Client: How can a binder cover a patch of oily side chains while accommodating the charged and polar groups around it? That is the problem at this site on inosine 5'-monophosphate dehydrogenase from the PVC group.

Target sequence: MSRLKQNESITHIMSKDLQTINSQTPLSTVGKIFAESGFHHLPVVSGEKLVGIVSFVDLMRVSFKDSFGVTAQQTVYDVLDRTLDVEAIMTKNPVTVCSNDTIKHAASILARGDFHALPIVGDDQQLLGLVTSADLINYLLEQY

Starting minibinder, 66 residues: SLRDITTKNLLEYMDYELKEKIRRFIDADEARRLLDEVRRVRDEYRRSGSTAGLSSLMRRVYELIQ

Modelled complex:
Amino acid sequence: MSRLKQNESITHIMSKDLQTINSQTPLSTVGKIFAESGFHHLPVVSGEKLVGIVSFVDLMRVSFKDSFGVTAQQTVYDVLDRTLDVEAIMTKNPVTVCSNDTIKHAASILARGDFHALPIVGDDQQLLGLVTSADLINYLLEQY
Amino acid sequence: SLRDITTKNLLEYMDYELKEKIRRFIDADEARRLLDEVRRVRDEYRRSGSTAGLSSLMRRVYELIQ
């Protein structure tokens, strides 16, 4: 359909200049990235390979419960950085699409509402990009 | 600063969880009252840097969402 180029490759709308993290990134650094960037999802990579995704909500769920009794001095991240890592809180084996997949296919996956970010991968799980529900909404708005 | 990062993230997270309660109609009247408080604290923090009332608000939100 001309207003939605739904057979068009997802690579035409994906974010390619990605902020990523790895298993050694401290959770305090992850929190800083979320607070400063406005991103709500961060792909986790090992080298160039995607190994997971961390969401803002997932980070806050583990840190909020731990923050209840220790709010005075930023001690929650001191505890989190010593006791948990990215691997413990990330979604392992996230749903992905390939560079050959269409915008329509990616949109149908995100429309289920179970998650709001979809990594695009190439051979051997090489991370190529990320598309969010917001990216799709903005793309649709540009068609009108 | 790390304190500012923590404050911003806590306020955004409480806003998210309380909106989910309202959307799902679970404790929605209490969730709406707390959401109004979260937004007042957020607006005051943005205006003046004050965190007055934040700790007691976090306790009440925690009790609701667990």

Consultant: It has to shield nonpolar surface from water without burying polar groups that lack partners. The target presents Phe56, Met60, Phe64 and Phe68 alongside Lys32, Glu36, Arg61 and Lys65, and the binder meets them with helices 1 and 3. All the structures and binding outcomes here are computational estimates, with no measurement behind them. Each step is compared with the parent sequence, meaning the best design so far.

Client: What does Val61Gln do in the binder's helix 3?

Consultant: It is predicted to destabilize the complex severely. Valine rests against the target's Phe64, whereas the glutamine variant has no reliable bound structure. A longer, polar side chain probably pays to shed water beside that ring and gets little in return.

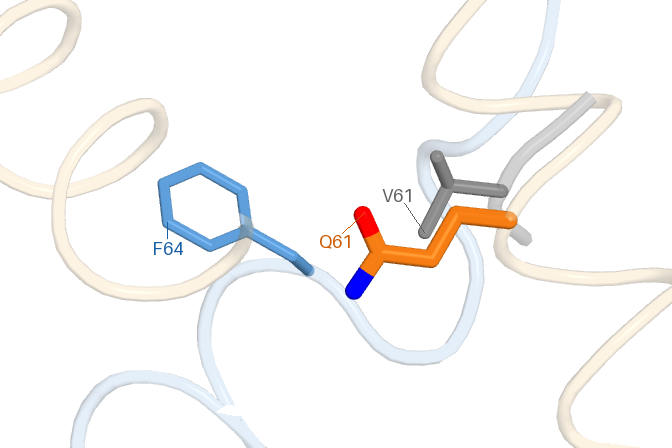
The binder's Val61Gln swap, with the old side chain in gray, the new one in orange and the target's Phe64 in blue. In every panel, a dashed line is a polar contact in that particular model; the text follows the consensus of the predictions, so the two can differ.

Client: And Tyr13Leu, in helix 1?

Consultant: That variant is predicted to bind far more weakly. Tyrosine spans the target's Phe56, Met60, Arg61 and Phe64, and with leucine the binder cannot be placed confidently. Hydrophobicity alone seems unable to replace the ring's reach and broad face.

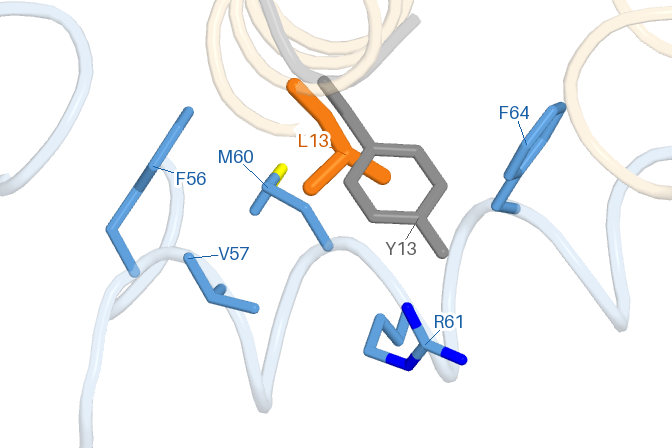
Tyr13Leu with the target's Phe56, Val57, Met60, Arg61 and Phe64.

Client: How does Ile65Val fare at the end of helix 3?

Consultant: The predicted effect is negative. Isoleucine reaches the target's Phe64, but valine makes no consistent contact, which suggests that the extra carbon bridges the gap.

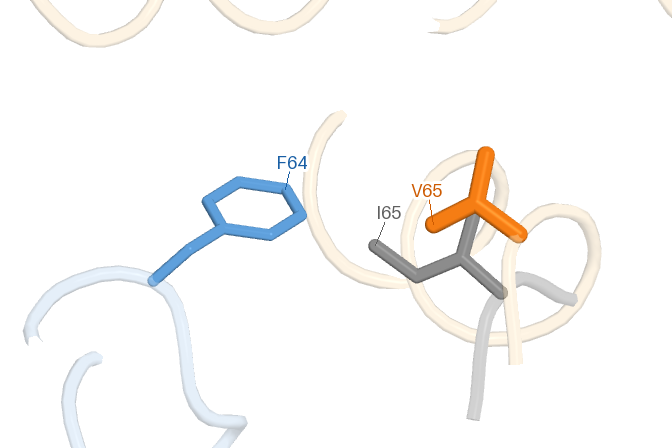
Ile65Val beside the target's Phe64.

Client: What about Asn9Leu in helix 1?

Consultant: It is strongly disfavored by the calculation. Asparagine hydrogen-bonds to the backbone of the target's Gly31 while lying against Phe56 and Met60. Leucine yields no trustworthy arrangement to inspect, but its side chain cannot make that bond, so it plausibly removes a polar anchor.

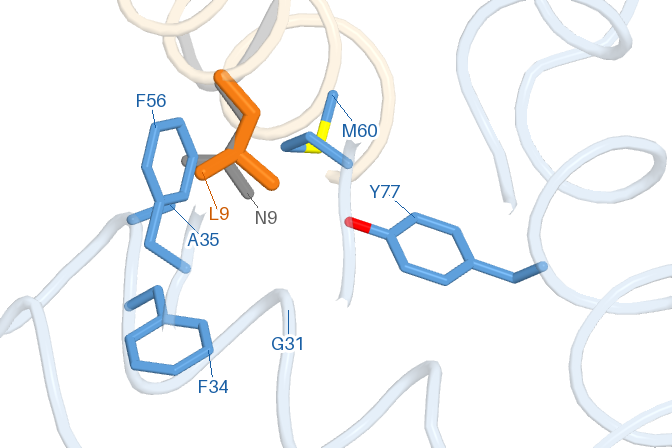
Asn9Leu among target residues including Gly31, Ala35, Phe56 and Met60.

Client: Suppose the swap is Met58Leu, in helix 3.

Consultant: Weaker binding is predicted. Methionine touches the target's Phe64 and Ser67, while leucine keeps only Phe64. A flexible, unbranched chain may follow this surface better than a shorter, branched one.

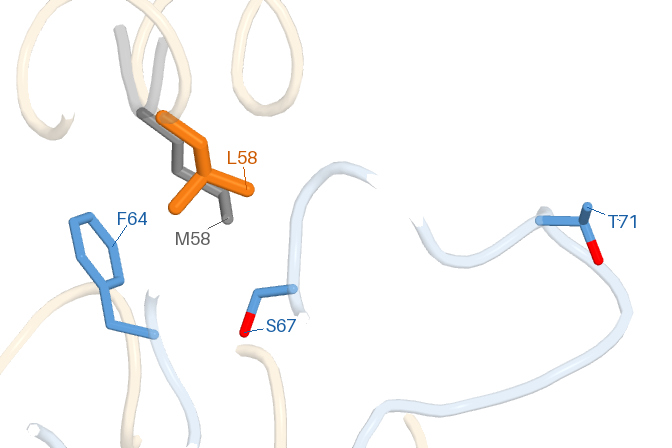
Met58Leu with the target's Phe64, Ser67 and Thr71.

Client: What happens with Arg3Gln, near the start of helix 1?

Consultant: It is predicted to stabilize the complex, and it enters the parent sequence. Arginine hydrogen-bonds to the backbone of Ala72 in a target loop, whereas glutamine only grazes neighboring Gln73. These contacts do not explain the gain.

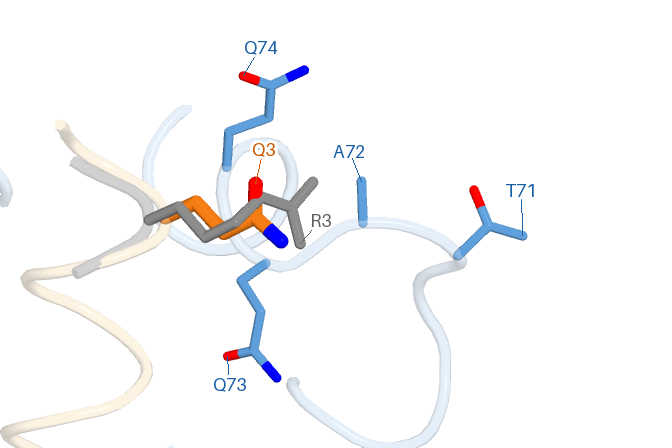
Arg3Gln beside the target's Thr71, Ala72, Gln73 and Gln74.

Client: Staying on that helix, how about Ile5Arg?

Consultant: The predicted effect is large and negative. Isoleucine sits against the target's Lys32 and Ala35. Arginine keeps Ala35 and hydrogen-bonds to its backbone, but leaves Lys32. Meanwhile the binder's Leu2 loses the target's Tyr77, and the binder's Asn9 loses both its bond to the target's Gly31 and its contact with Ala35. A long, positive side chain near a lysine may unsettle this whole stretch.

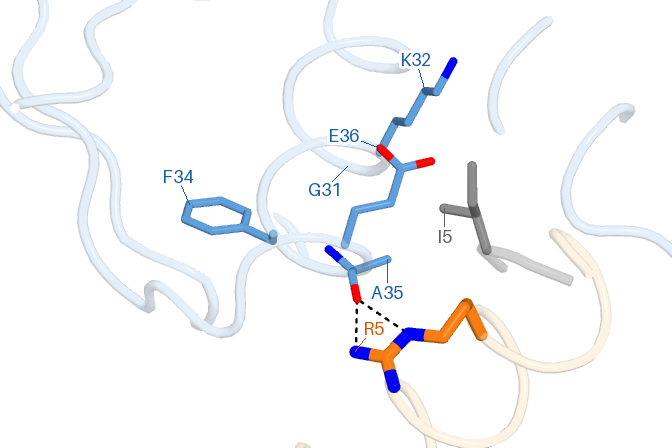
Ile5Arg with target residues including Gly31, Lys32, Ala35 and Glu36.

Client: And Tyr62Arg in helix 3?

Consultant: This variant is predicted to bind much more weakly. Tyrosine lies against the target's Phe64, Lys65 and Phe68; arginine adds a bond to the Lys65 backbone but gives up Phe68. Elsewhere, the binder's Thr51 gains the target's Val70, while the binder's Leu2 and Leu10 lose the target's Tyr77 and Ser67, respectively. The new bond apparently cannot repay the lost aromatic packing.

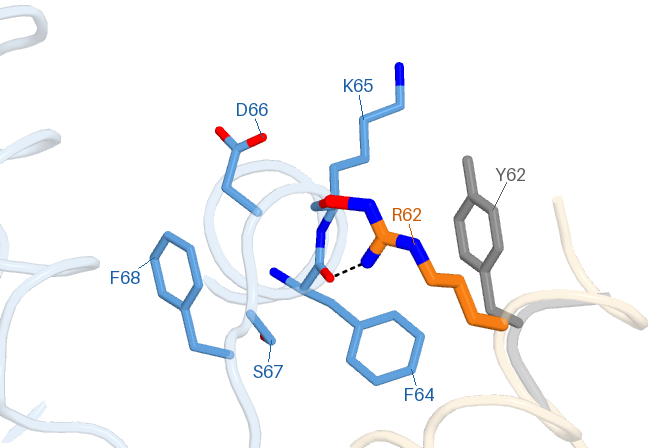
Tyr62Arg along the target stretch from Phe64 to Phe68.

Client: What does Arg59Ile do on the same helix?

Consultant: It is disfavored by the calculation. Both side chains touch the target's Phe68, although the binder's distant Thr6 loses contact with the target's Gln73. The local contacts leave the cause unclear.

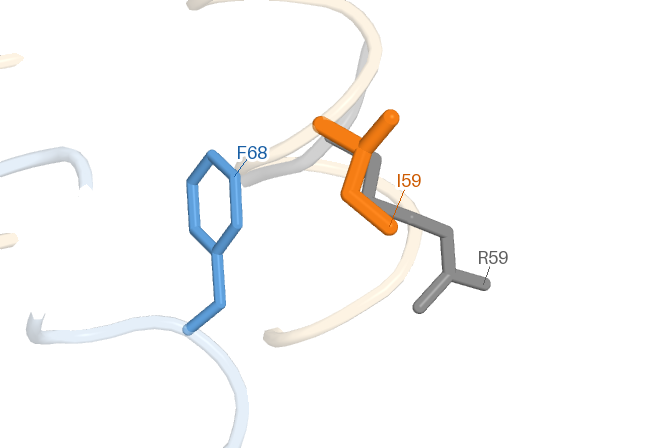
Arg59Ile next to the target's Phe68.

Client: How does a step to Met14Trp, in helix 1, turn out?

Consultant: The predicted effect is neutral, so methionine stays. It touches the target's Phe64, while tryptophan finds no steady partner. The binder's Leu2, Ile5 and Lys8 gain the target's Thr75, Tyr77 and Ala35, respectively, as the binder's Thr6 and Leu10 shed contacts. Those shifts may roughly cancel.

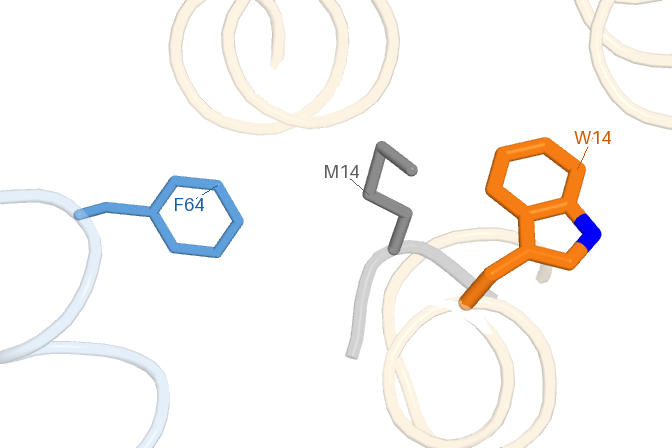
Met14Trp with the target's Phe64.

Client: What about Ile5Gln?

Consultant: It is predicted to destabilize the complex. Glutamine retains isoleucine's contacts with the target's Lys32 and Ala35 and adds a hydrogen bond to Glu36. Taken with arginine, this suggests that a compact nonpolar side chain suits the spot, perhaps because new hydrogen bonds merely replace ones to water.

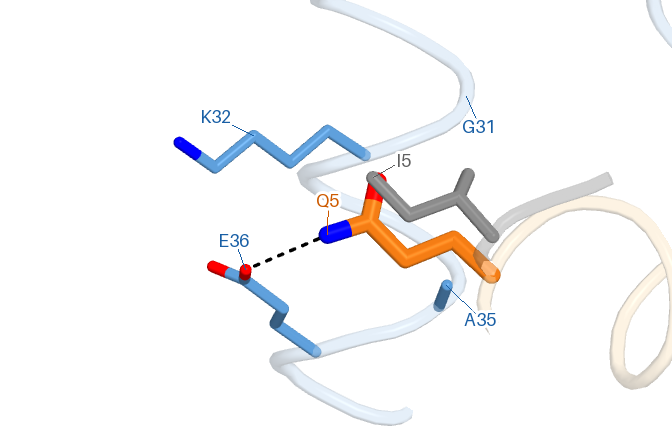
Ile5Gln with the target's Gly31, Lys32, Ala35 and Glu36.

Client: And Leu2Met, at the tip of helix 1?

Consultant: The variant is predicted to bind more tightly, so this swap joins Arg3Gln in the parent sequence. Leucine touches the target's Gln74 and Tyr77; methionine keeps Tyr77 and trades Gln74 for Ser28. Its flexibility may let it settle more closely beside the ring.

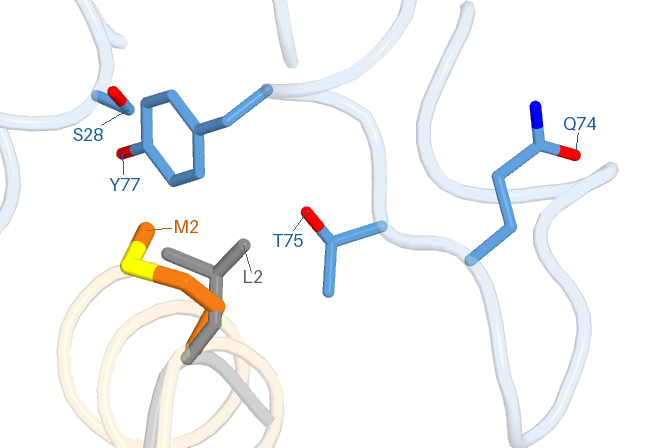
Leu2Met with the target's Ser28, Gln74, Thr75 and Tyr77.

Client: What is the outcome for Tyr13Val?

Consultant: The calculation disfavors it heavily. Tyrosine's packing across the target's Phe56, Met60 and Phe64 gives way to an uncertain binding mode. Valine is smaller even than leucine and presumably cannot cover that surface either.

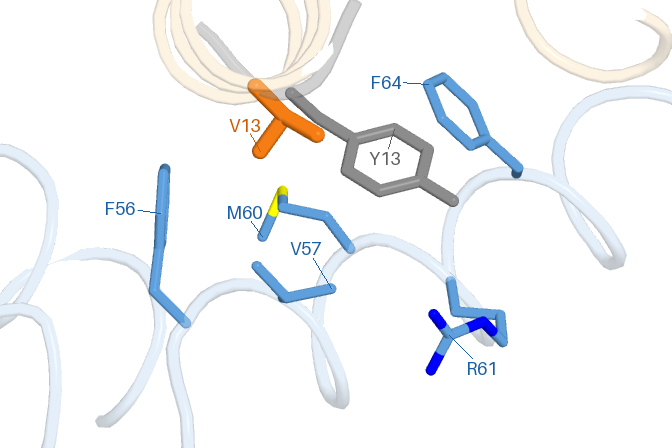
Tyr13Val among the target's Phe56, Val57, Met60, Arg61 and Phe64.

Client: How about Leu10Phe, midway along helix 1?

Consultant: Predicted binding is essentially unchanged, and the swap is not kept. Leucine contacts the target's Met60, Phe64 and Ser67, and phenylalanine adds Ser63. There seems to be room for a ring, but no reward for the extra bulk.

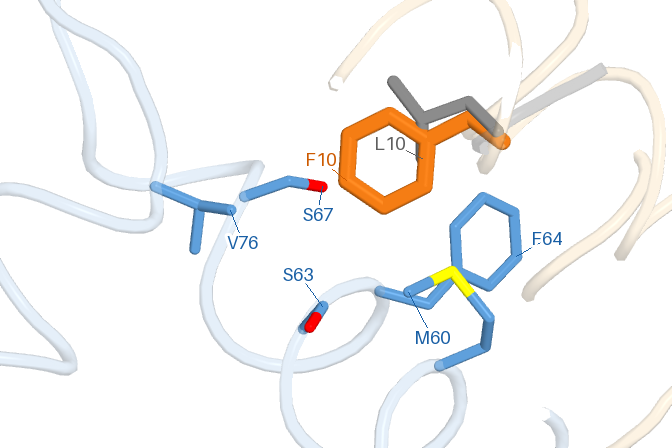
Leu10Phe with target residues including Met60, Ser63, Phe64 and Ser67.

Client: And Tyr13Glu?

Consultant: It is predicted to destabilize the complex greatly. No dependable bound structure emerges. Glutamate might in principle pair with the target's Arg61, but it would put a charge where tyrosine covers nonpolar surface. Like leucine and valine, it lacks the aromatic ring, which is the likeliest shared cause.

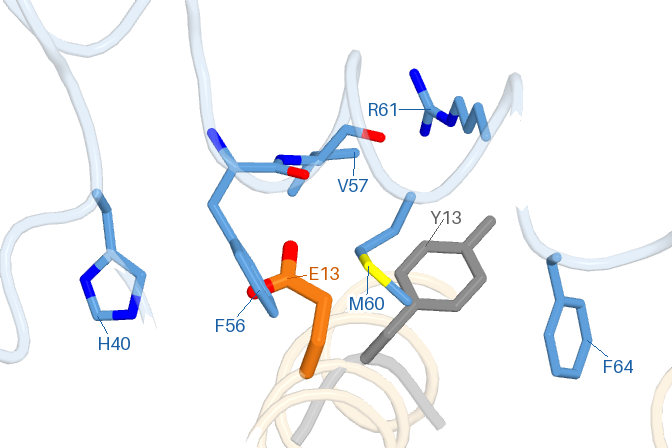
Tyr13Glu laid onto the parent sequence's pose, with target residues including Phe56, Met60, Arg61 and Phe64.

Client: What happens when Thr6Gln and Leu10Asn come together in helix 1?

Consultant: The pair is favored by the calculation, and both are carried forward. Threonine only brushes the target's Thr75, Val76 and Tyr77, whereas glutamine settles against Ser67, Thr75 and Val76 and hydrogen-bonds to the Val76 backbone. Asparagine gives up leucine's contact with the target's Met60, keeps Phe64 and hydrogen-bonds to Ser67.

The binder's Ile5 also gains the target's Tyr77, while the binder's Tyr13 leaves the target's Arg61, and the binder's Val61 and Ile65 leave the target's Phe64. Well-placed amides may outweigh the lost packing, but neither swap can be credited alone.

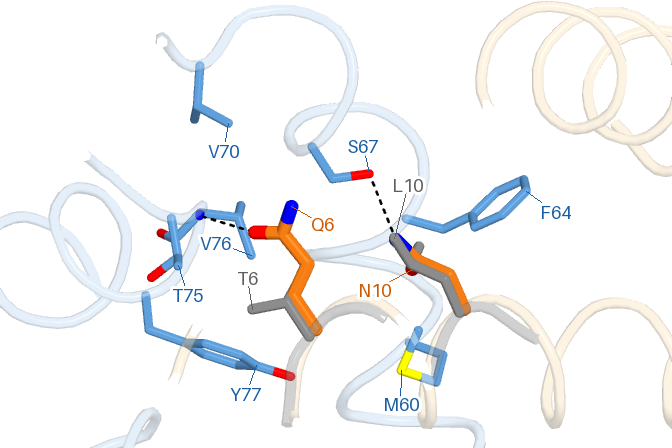
Thr6Gln and Leu10Asn with target residues including Met60, Phe64, Ser67, Thr75 and Val76.

Client: Which design comes out best overall?

Consultant: The one carrying Leu2Met, Arg3Gln, Thr6Gln and Leu10Asn. It is predicted to bind far more tightly than the starting design, and its interface is modelled with confidence.

Final sequence: SMQDIQTKNNLEYMDYELKEKIRRFIDADEARRLLDEVRRVRDEYRRSGSTAGLSSLMRRVYELIQ

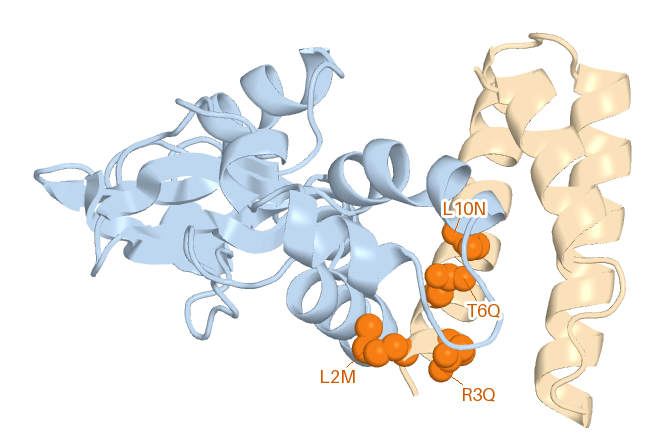
The whole final complex, with the target in pale blue, the binder in pale orange and the side chains that differ from the start as orange spheres.

Client: So what does this target want from a binder?

Consultant: The predictions favor aromatic cover for its hydrophobic patch: binder Tyr13 over the target's Phe56, Met60 and Phe64, and binder Tyr62 against the target's Phe64, Lys65 and Phe68. Around these, they prefer methionine to leucine at binder positions 2 and 58, isoleucine at 5, and arginine over isoleucine at 59.

They also favor amides with well-placed partners. Binder Asn9 bonds to the target's Gly31 backbone and Tyr77, while binder Gln6 and Asn10, supported only as a pair, bond to the target's Val76 backbone and Ser67. Glutamine is preferred at binder position 3 too, for unclear reasons.

On the binder, the predictions argue against smaller or charged replacements for those tyrosines, leucine at position 9, and long polar side chains at 5, even when they add a hydrogen bond. Val61 and Ile65 outperform the alternatives tried, although their target contacts are absent from the final model. Larger aromatic side chains at positions 10 and 14 bring no predicted gain.